# Editing a minibinder against prefoldin subunit 1

The target is prefoldin subunit 1 from Dimargaritaceae.

Target sequence: MDQATVSNILRTLQTKIIDGQKQLTAVRAQMQAQERERRRNELTLKEIESLPDDVATYKSVGKMFLQVDQTVVVKDLKKSIEQSIDTSKGLEKKQKYVERELSDCSTSLRDIMHHGRDR

Starting binder: SSKEILPLLAKIVKSLKEDIKNGGNGKEPLKEKLKELEEAIKKNPELDPLFKMLFSFMINAIKEMIDAGVDLKTIKETLETYLKMFEDAFS

Structure prediction before any mutation:
């Protein structure tokens, strides 16, 4: 394999590796954000479910609070929790895809090293 | 010889592990050590041109990860992977 061919392959691998590492960093941050949001909503749900039915509940709308039906708040919290779980599943699939792509880059790099050694 | 490059890379990995453990700003010391490694590669007349390209590839990849804001633990793991690949190639 000549040096021009190796240089082109390495340039392609470098782009894929950097993009993949940037994607992993972003995916990991997004997964952590989803976990924090889910836990916050689960704690809020637990607190609301321990309240008497006649206690007023408020929803933050910008810098103001709006009184809402407790049943609506519980329904919205459960929906948000489910959405966080679904989003995390999608992020996990993306993480595995990027990890596989980076592993393929490592295999290609090893192949270049073995061919160079055999010359 | 190529033997002299691998111990230098291993020292860089060890130093980075210590910087992460101590919570230090490891990115600027890492850049400086990569520059020293680059100079060692240029001064090595016995280094196979292919491996010279591969070491330069590794150095450039790590530099770009630093500039892109990749975290130090990920950079360390990447360096460890490269070190293992080079060690296997020379064994």
């Amino acid at each position: 394999m000549d040096q021009a061919t190796v240089s082109n392959i390495l340039r392609t691998l470098q782009t894929k590796i950097i993009d993949g590492q940037k994607q992993l960093t972003a995916v990991r941050a997004q997964m952590q954000a989803q976990e924090r949001e889910r836990r916050r909503n689960e704690l809020t749900l637990k607190e609301i479910e321990s309240l008497p039915d006649d206690v007023a509940t408020y929803k933050s709308v910008g810098k103001m609070f709006l009184q809402v039906d407790q049943t609506v708040v519980v329904k919205d919290l459960k929906k948000s929790i489910e959405q966080s779980i679904d989003t995390s599943k999608g992020l996990e699939k993306k993480q595995k895809y990027v990890e596989r792509e980076l592993s393929d880059c490592s295999t290609s790099l090893r192949d270049i090293m073995h061919h160079g050694r055999d010359r | 010889s190529s033997k002299e490059i691998l111990p230098l890379l291993a020292k860089i990995v060890k130093s980075l592990k210590e910087d992460i453990k101590n919570g230090g700003n490891g990115k600027e010391p890492l850049k400086e050590k990569l520059k020293e490694l680059e100079e060692a590669i240029k001064k090595n007349p016995e280094l196979d041109p292919l491996f010279k390209m591969l070491f330069s590839f590794m150095i450039n990849a790590i530099k770009e990860m630093i500039d892109a804001g990749v975290d130090l633990k990920t950079i360390k793991e990447t360096l460890e992977t490269y070190l293992k690949m080079f060690e296997d190639a020379f064994s």

All structures and binding effects here are computed rather than measured, so they may be mistaken.

## F57I

Following F57I, predicted binding to the target is reduced. The binder's F57, on helix 3, rests against L10, L13, Q14, I17 and L109 of the target, a mostly hydrophobic patch. With isoleucine, the complex cannot be modelled reliably. A shorter, branched side chain may fit poorly in these surroundings, but there are no new contacts to check that against. The starting design remains the incumbent.

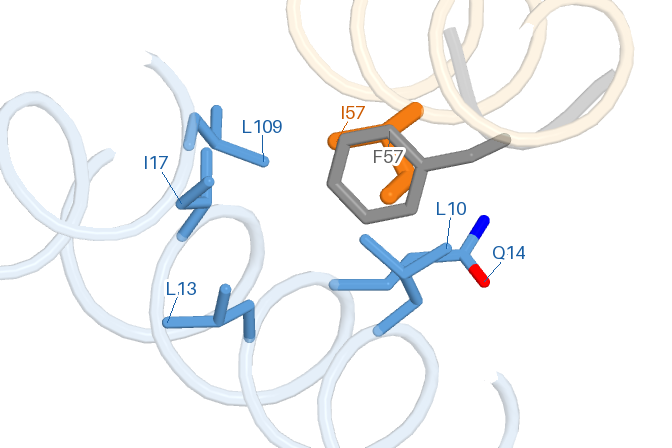
F57I beside target L10, L13, Q14, I17 and L109, with the old side chain gray, the new one orange and target residues blue. In every panel, a dashed line is a polar contact in that particular model; some don't hold up in repeat predictions, and the text doesn't count them.

## L50I

L50I versus the incumbent, on predicted binding: advantage to the variant. Also on helix 3, L50 touches the target's V6 and G116. Isoleucine keeps both and reaches Q3 and R119, while the neighboring binder residue F51 settles against G116 and R117. Binder M53 loses target L10, and binder A89 loses M113. Since the two side chains are equally large and similarly greasy, the gain probably comes from shape. L50I is carried forward.

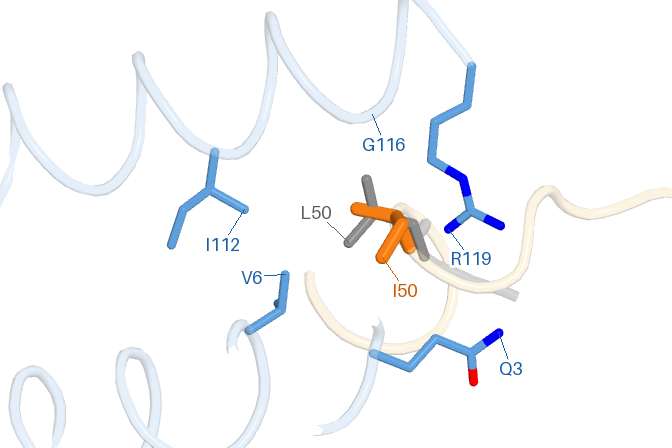
L50I with target Q3, V6, I112, G116 and R119.

## D71P and T74D

A note on D71P with T74D: predicted binding goes up. In the loop before helix 4, D71 hydrogen-bonds to the target's T25, and proline keeps only the packing there. On helix 4, T74 touches target Q21 and hydrogen-bonds to R28; aspartate instead makes a salt bridge with R28.

Charge pairing and a stiffer loop could both help, though their shares cannot be separated. The gain comes even though binder E77 gives up its own bridge to R28 and binder T78 its hydrogen bond to Q21. Both edits join the incumbent.

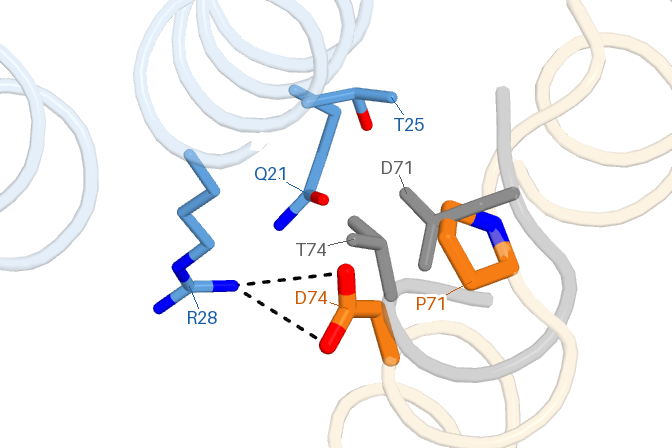
T74D and D71P with target Q21, T25 and R28.

## F51Y and E64N

Following F51Y and E64N, both on helix 3, modelled binding is essentially unaltered. Tyrosine preserves F51's packing on target M113, G116 and R117, and its hydroxyl allows a hydrogen bond to the M113 backbone. N64 stays against target I18 but lacks E64's hydrogen bond to Q14. The changes may offset each other, or neither may matter much. The incumbent stays.

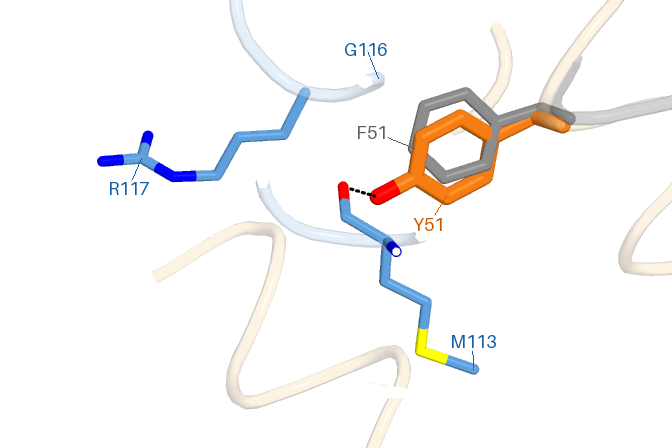
F51Y with target M113, G116 and R117.

## F57L and M65F

F57L plus M65F against the incumbent: a predicted tie. Leucine holds on to the target's L10 and Q14 but falls short of L13, I17 and L109. Farther along helix 3, F65 covers target I18 and Q21 as methionine does, and binder E64 trades its Q14 hydrogen bond for a salt bridge with K22. The ring at 57 therefore looks dispensable in this combination, perhaps because other changes compensate. Neither edit is kept.

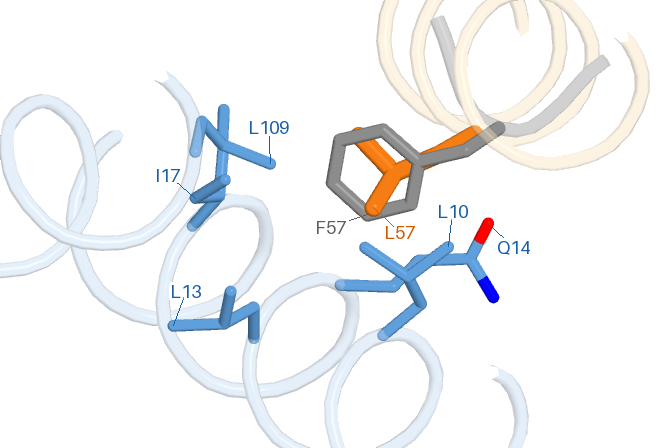
F57L with target L10, L13, Q14, I17 and L109.

## E64N

With E64N alone, predicted binding stays put. The shorter, neutral side chain again touches target I18 and drops the hydrogen bond to Q14, which now bonds with binder F57 through the backbone. Binder M65 slips off I18. The glutamate's bond seems replaceable, and this result suggests that F51Y made little difference in the earlier pair. The incumbent retains E64.

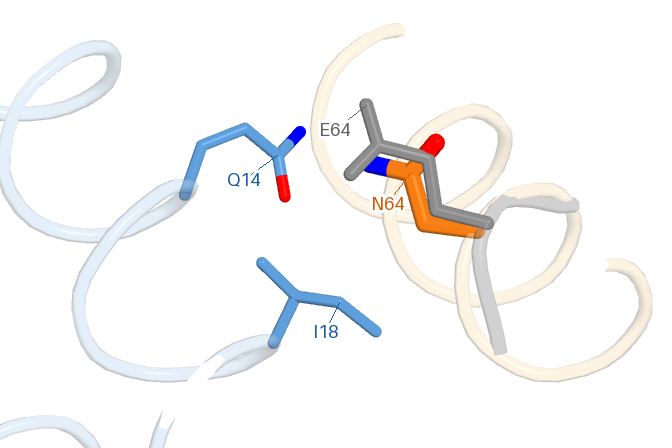
E64N with target Q14 and I18.

## F57T, A68Q and P71S

Following F57T, A68Q and P71S, predicted binding is sharply reduced, and no trustworthy pose emerges. The edits shrink the side chain on the target's hydrophobic patch, enlarge the helix 3 alanine beside target K22, and remove the loop proline resting on T25. Lost packing, crowding and a looser loop are all possible causes, but no single edit can be blamed. All are dropped.

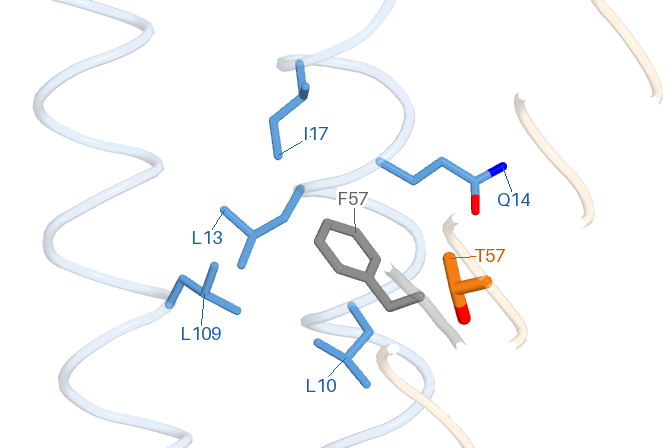
F57T with target L10, L13, Q14, I17 and L109.

## P49L, P71V and F86L

P49L, P71V and F86L versus the incumbent: a large predicted advantage to the incumbent. Before the edits, P49 on helix 3 meets the target's Q3, P71 meets T25, and F86 on helix 4 meets M113. The variant has no dependable placement, so contacts cannot explain the loss. All the replacements are hydrophobic, but they supply neither proline's backbone restraint nor phenylalanine's flat face. None is kept.

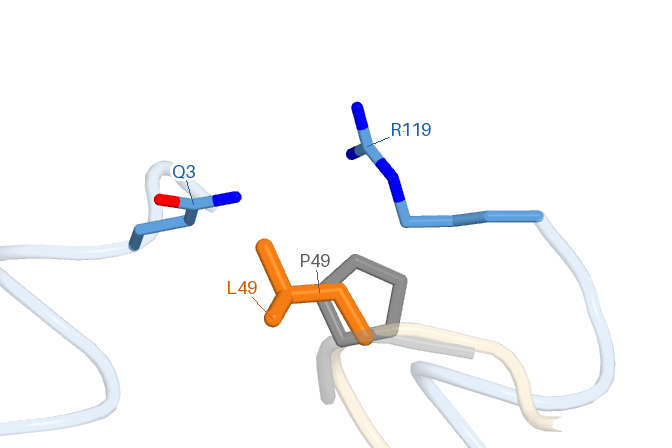
P49L with target Q3 and R119.

## I50L and F57Y

A note on I50L with F57Y: predicted binding goes down steeply. Back as leucine, position 50 touches target I112 and G116 and loses Q3, V6 and R119. Y57 leaves target L13, I17 and L109, lying instead along L10, R11 and Q14 and hydrogen-bonding to S7.

The hydroxyl may draw the ring out of the hydrophobic patch toward a polar partner. The variant also undoes an earlier gain, however, so tyrosine cannot take all the blame. The incumbent stands.

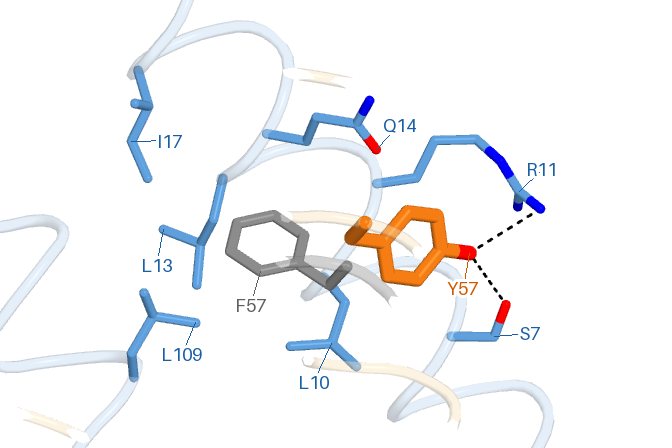
F57Y with target S7, L10, R11, L13, Q14, I17 and L109.

## F51Q

Following F51Q, computed binding is about the same. The ring's packing on target M113, G116 and R117 disappears, and glutamine finds no lasting partner. Binder I50 also loses Q3 and V6, while binder M85 gains L109. The contacts do not explain why this costs so little, but together with the tyrosine result it suggests a tolerant position. F51 stays.

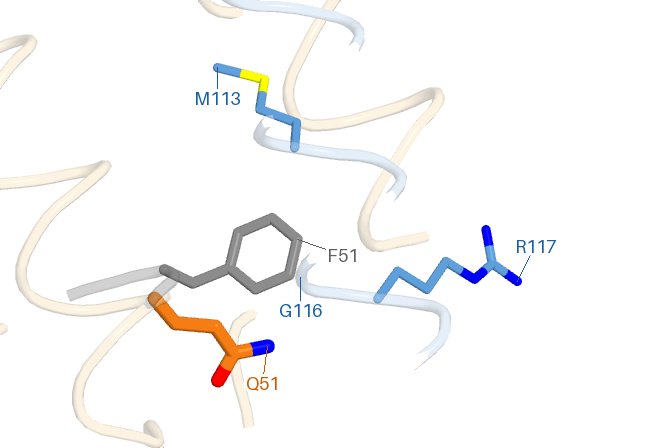
F51Q with target M113, G116 and R117.

## I50S, M65Q and F86Y

I50S, M65Q and F86Y against the incumbent: the incumbent is predicted to win by a wide margin. Each edit adds polarity to a packing residue, with I50 facing the target's V6 and G116, M65 facing I18 and Q21, and F86 facing M113. Burying polar groups without partners is costly, which could account for the result, although the variant yields no reliable structure to inspect. It is set aside.

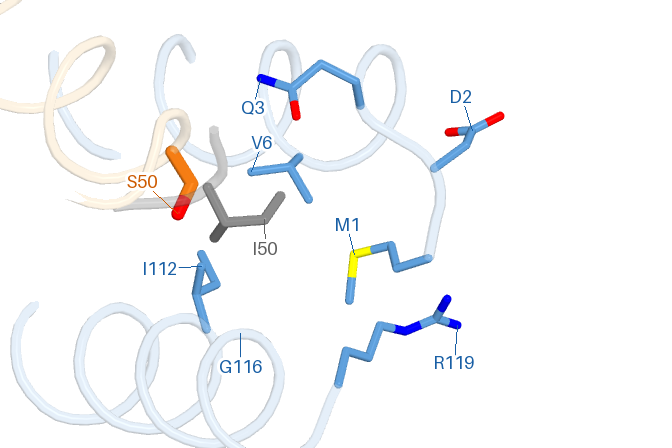
I50S with target M1, D2, Q3, V6, I112, G116 and R119.

## P71A and D88K

With P71A and D88K, predicted binding goes down. Alanine replaces proline's packing on the target's T25 with a backbone hydrogen bond. On helix 4, D88 only grazes target H114, and lysine makes no steady contact. Binder F51 and A89 both lose M113. A more flexible loop or a positive charge near the target's arginines could be responsible. Neither edit is carried forward.

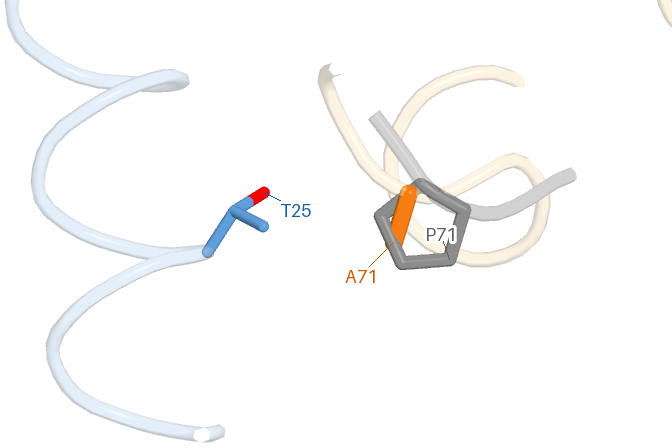
P71A with target T25.

## F57L, A68Q and S91A

Following F57L, A68Q and S91A, predicted binding is greatly reduced. The binder shifts on the target. L57 keeps target L10 and makes a backbone hydrogen bond with Q14, but misses L13, I17 and L109. Q68 loses alanine's contact with K22. At the binder's C-terminus, A91 merely brushes H114, and the backbone hydrogen bond to R117 is gone.

F57L was tolerated alongside M65F, and A68Q has now appeared in two much poorer variants. That casts suspicion on glutamine at 68 without isolating it. The incumbent is unchanged.

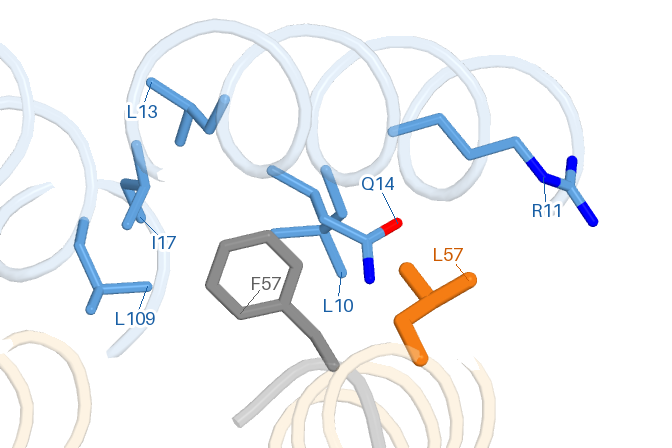
F57L with target L10, R11, L13, Q14, I17 and L109.

## E64R, M85F and F86L

E64R, M85F and F86L versus the incumbent, on predicted binding: a large advantage to the incumbent. No credible pose is found. E64R reverses a charge beside the target's Q14 and I18, not far from K22. On helix 4, flexible M85 lies along target S106, R110 and M113, with F86 also on M113. Moving the ring from 86 to 85 may spoil that fit, though the effects cannot be untangled. The edits are dropped.

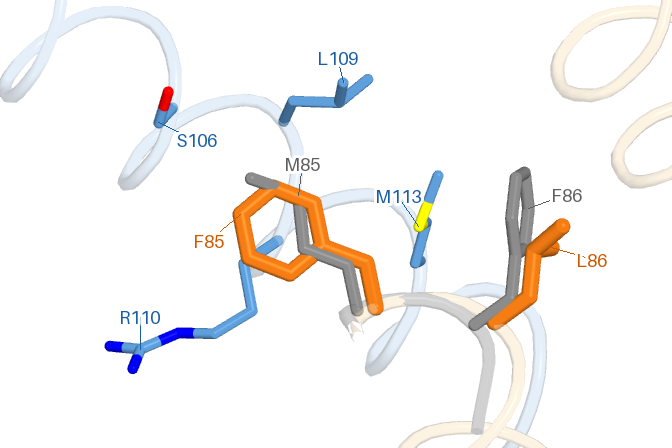
M85F and F86L with target S106, L109, R110 and M113.

## F57T, A61T and M65L

A note on F57T, A61T and M65L: predicted binding goes up. These edits run along one face of helix 3. T57 retains only the target's Q14 from phenylalanine's broad footprint. A61 just reaches I18, whereas T61 lightly touches Q14, I17 and I18. L65 takes over methionine's packing on I18 and Q21.

On helix 4, D74 gains a hydrogen bond to target T25, E77 regains its salt bridge with R28, and T78 bonds to Q21 again. The E64–Q14 and S91–R117 hydrogen bonds between binder and target are lost. The reshaped face may let helix 4 seat better. Since F57T also appeared in a much poorer variant, the credit belongs to the combination, which becomes the incumbent.

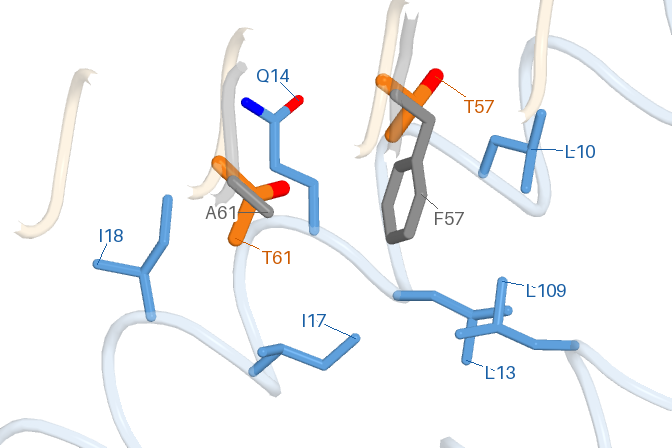
F57T and A61T with target L10, L13, Q14, I17, I18 and L109.

## K84R and D88E

Following K84R and D88E, predicted binding is effectively unaltered. In the current incumbent, D88 on helix 4 forms a salt bridge with the target's R110, and glutamate preserves it. K84 hardly reaches R110, while R84 brings its positive charge close, with no evident net penalty. Both edits conserve charge, which may explain the tie. Neither is adopted.

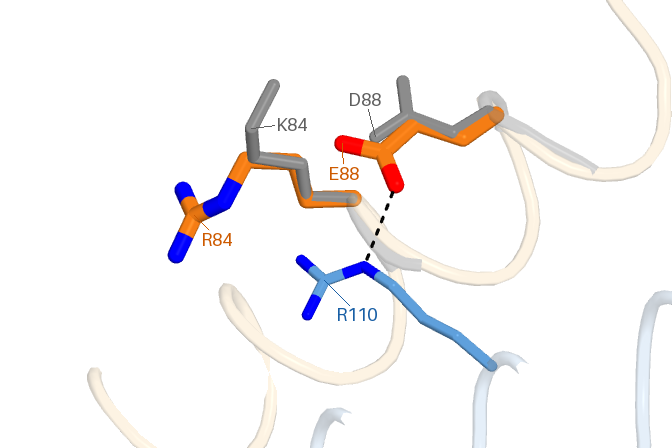
D88E and K84R with target R110.

## D74N

D74N versus the incumbent: the prediction favors the incumbent. Aspartate hydrogen-bonds to the target's T25 and pairs with R28. Asparagine, similar in size but neutral, gives up both for a hydrogen bond to Q21. Farther away, binder D88 loses its bridge to R110, while binder T61 gains packing on I17. This single edit suggests that the negative charge at 74 matters, so D74 stays.

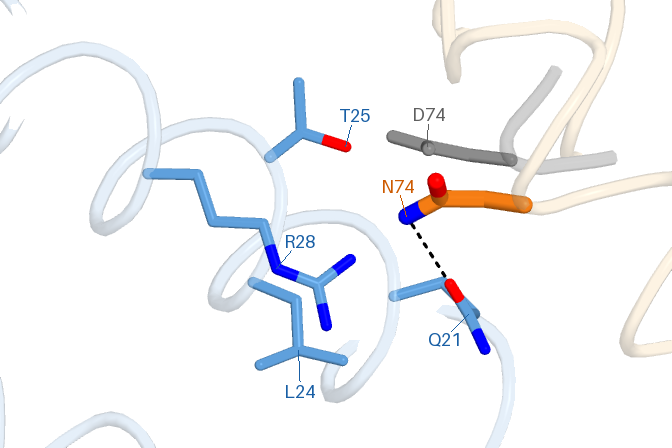
D74N with target Q21, L24, T25 and R28.

## The resulting design

The best design overall carries L50I, F57T, A61T, M65L, D71P and T74D. It is predicted to bind far better than the start, and its interface is modelled with confidence.

Final binder: SSKEILPLLAKIVKSLKEDIKNGGNGKEPLKEKLKELEEAIKKNPELDPIFKMLFSTMINTIKELIDAGVPLKDIKETLETYLKMFEDAFS

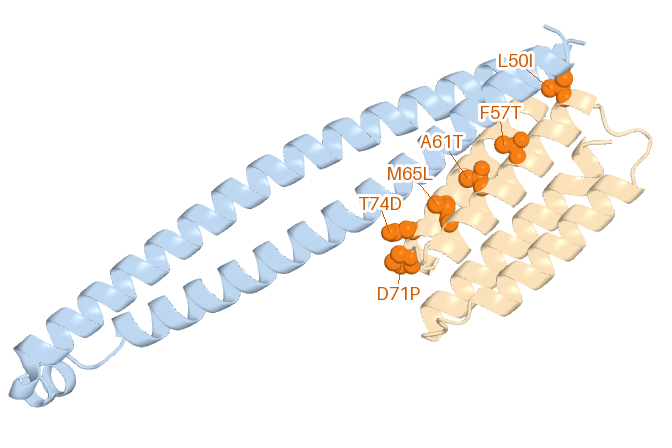
The final complex, with the target pale blue, the binder pale orange and side chains that differ from the start as orange spheres.

## What this target wants from a binder

The predictions favor hydrophobic packing from binder helices 3 and 4. Isoleucine beats leucine at 50, against the target's V6 and G116. Binder M53 lies on V6, L54 on L10, I112 and M113, and Y82 on L109, while M85, F86 and A89 gather around M113. These other residues were never edited alone, so their support comes mainly from the modelled structure.

Along the target's Q14, I17 and I18, the favored arrangement is T57, T61 and L65 together. An aromatic ring at 57 is unnecessary, but replacements depend on their neighbors. Positions 51 and 64 tolerate neutral polar side chains.

The predictions also favor acids opposite the target's arginines: D74 and E77 at R28, and aspartate or glutamate at 88 facing R110. Binder T78 adds a hydrogen bond to Q21, and P71 rests on T25.

The clearest things to avoid are neutralizing D74 and making F57I alone. On weaker evidence from combined edits, the predictions also discourage enlarging A68, replacing P71 or F86, and making the packing residues at 50 and 65 polar.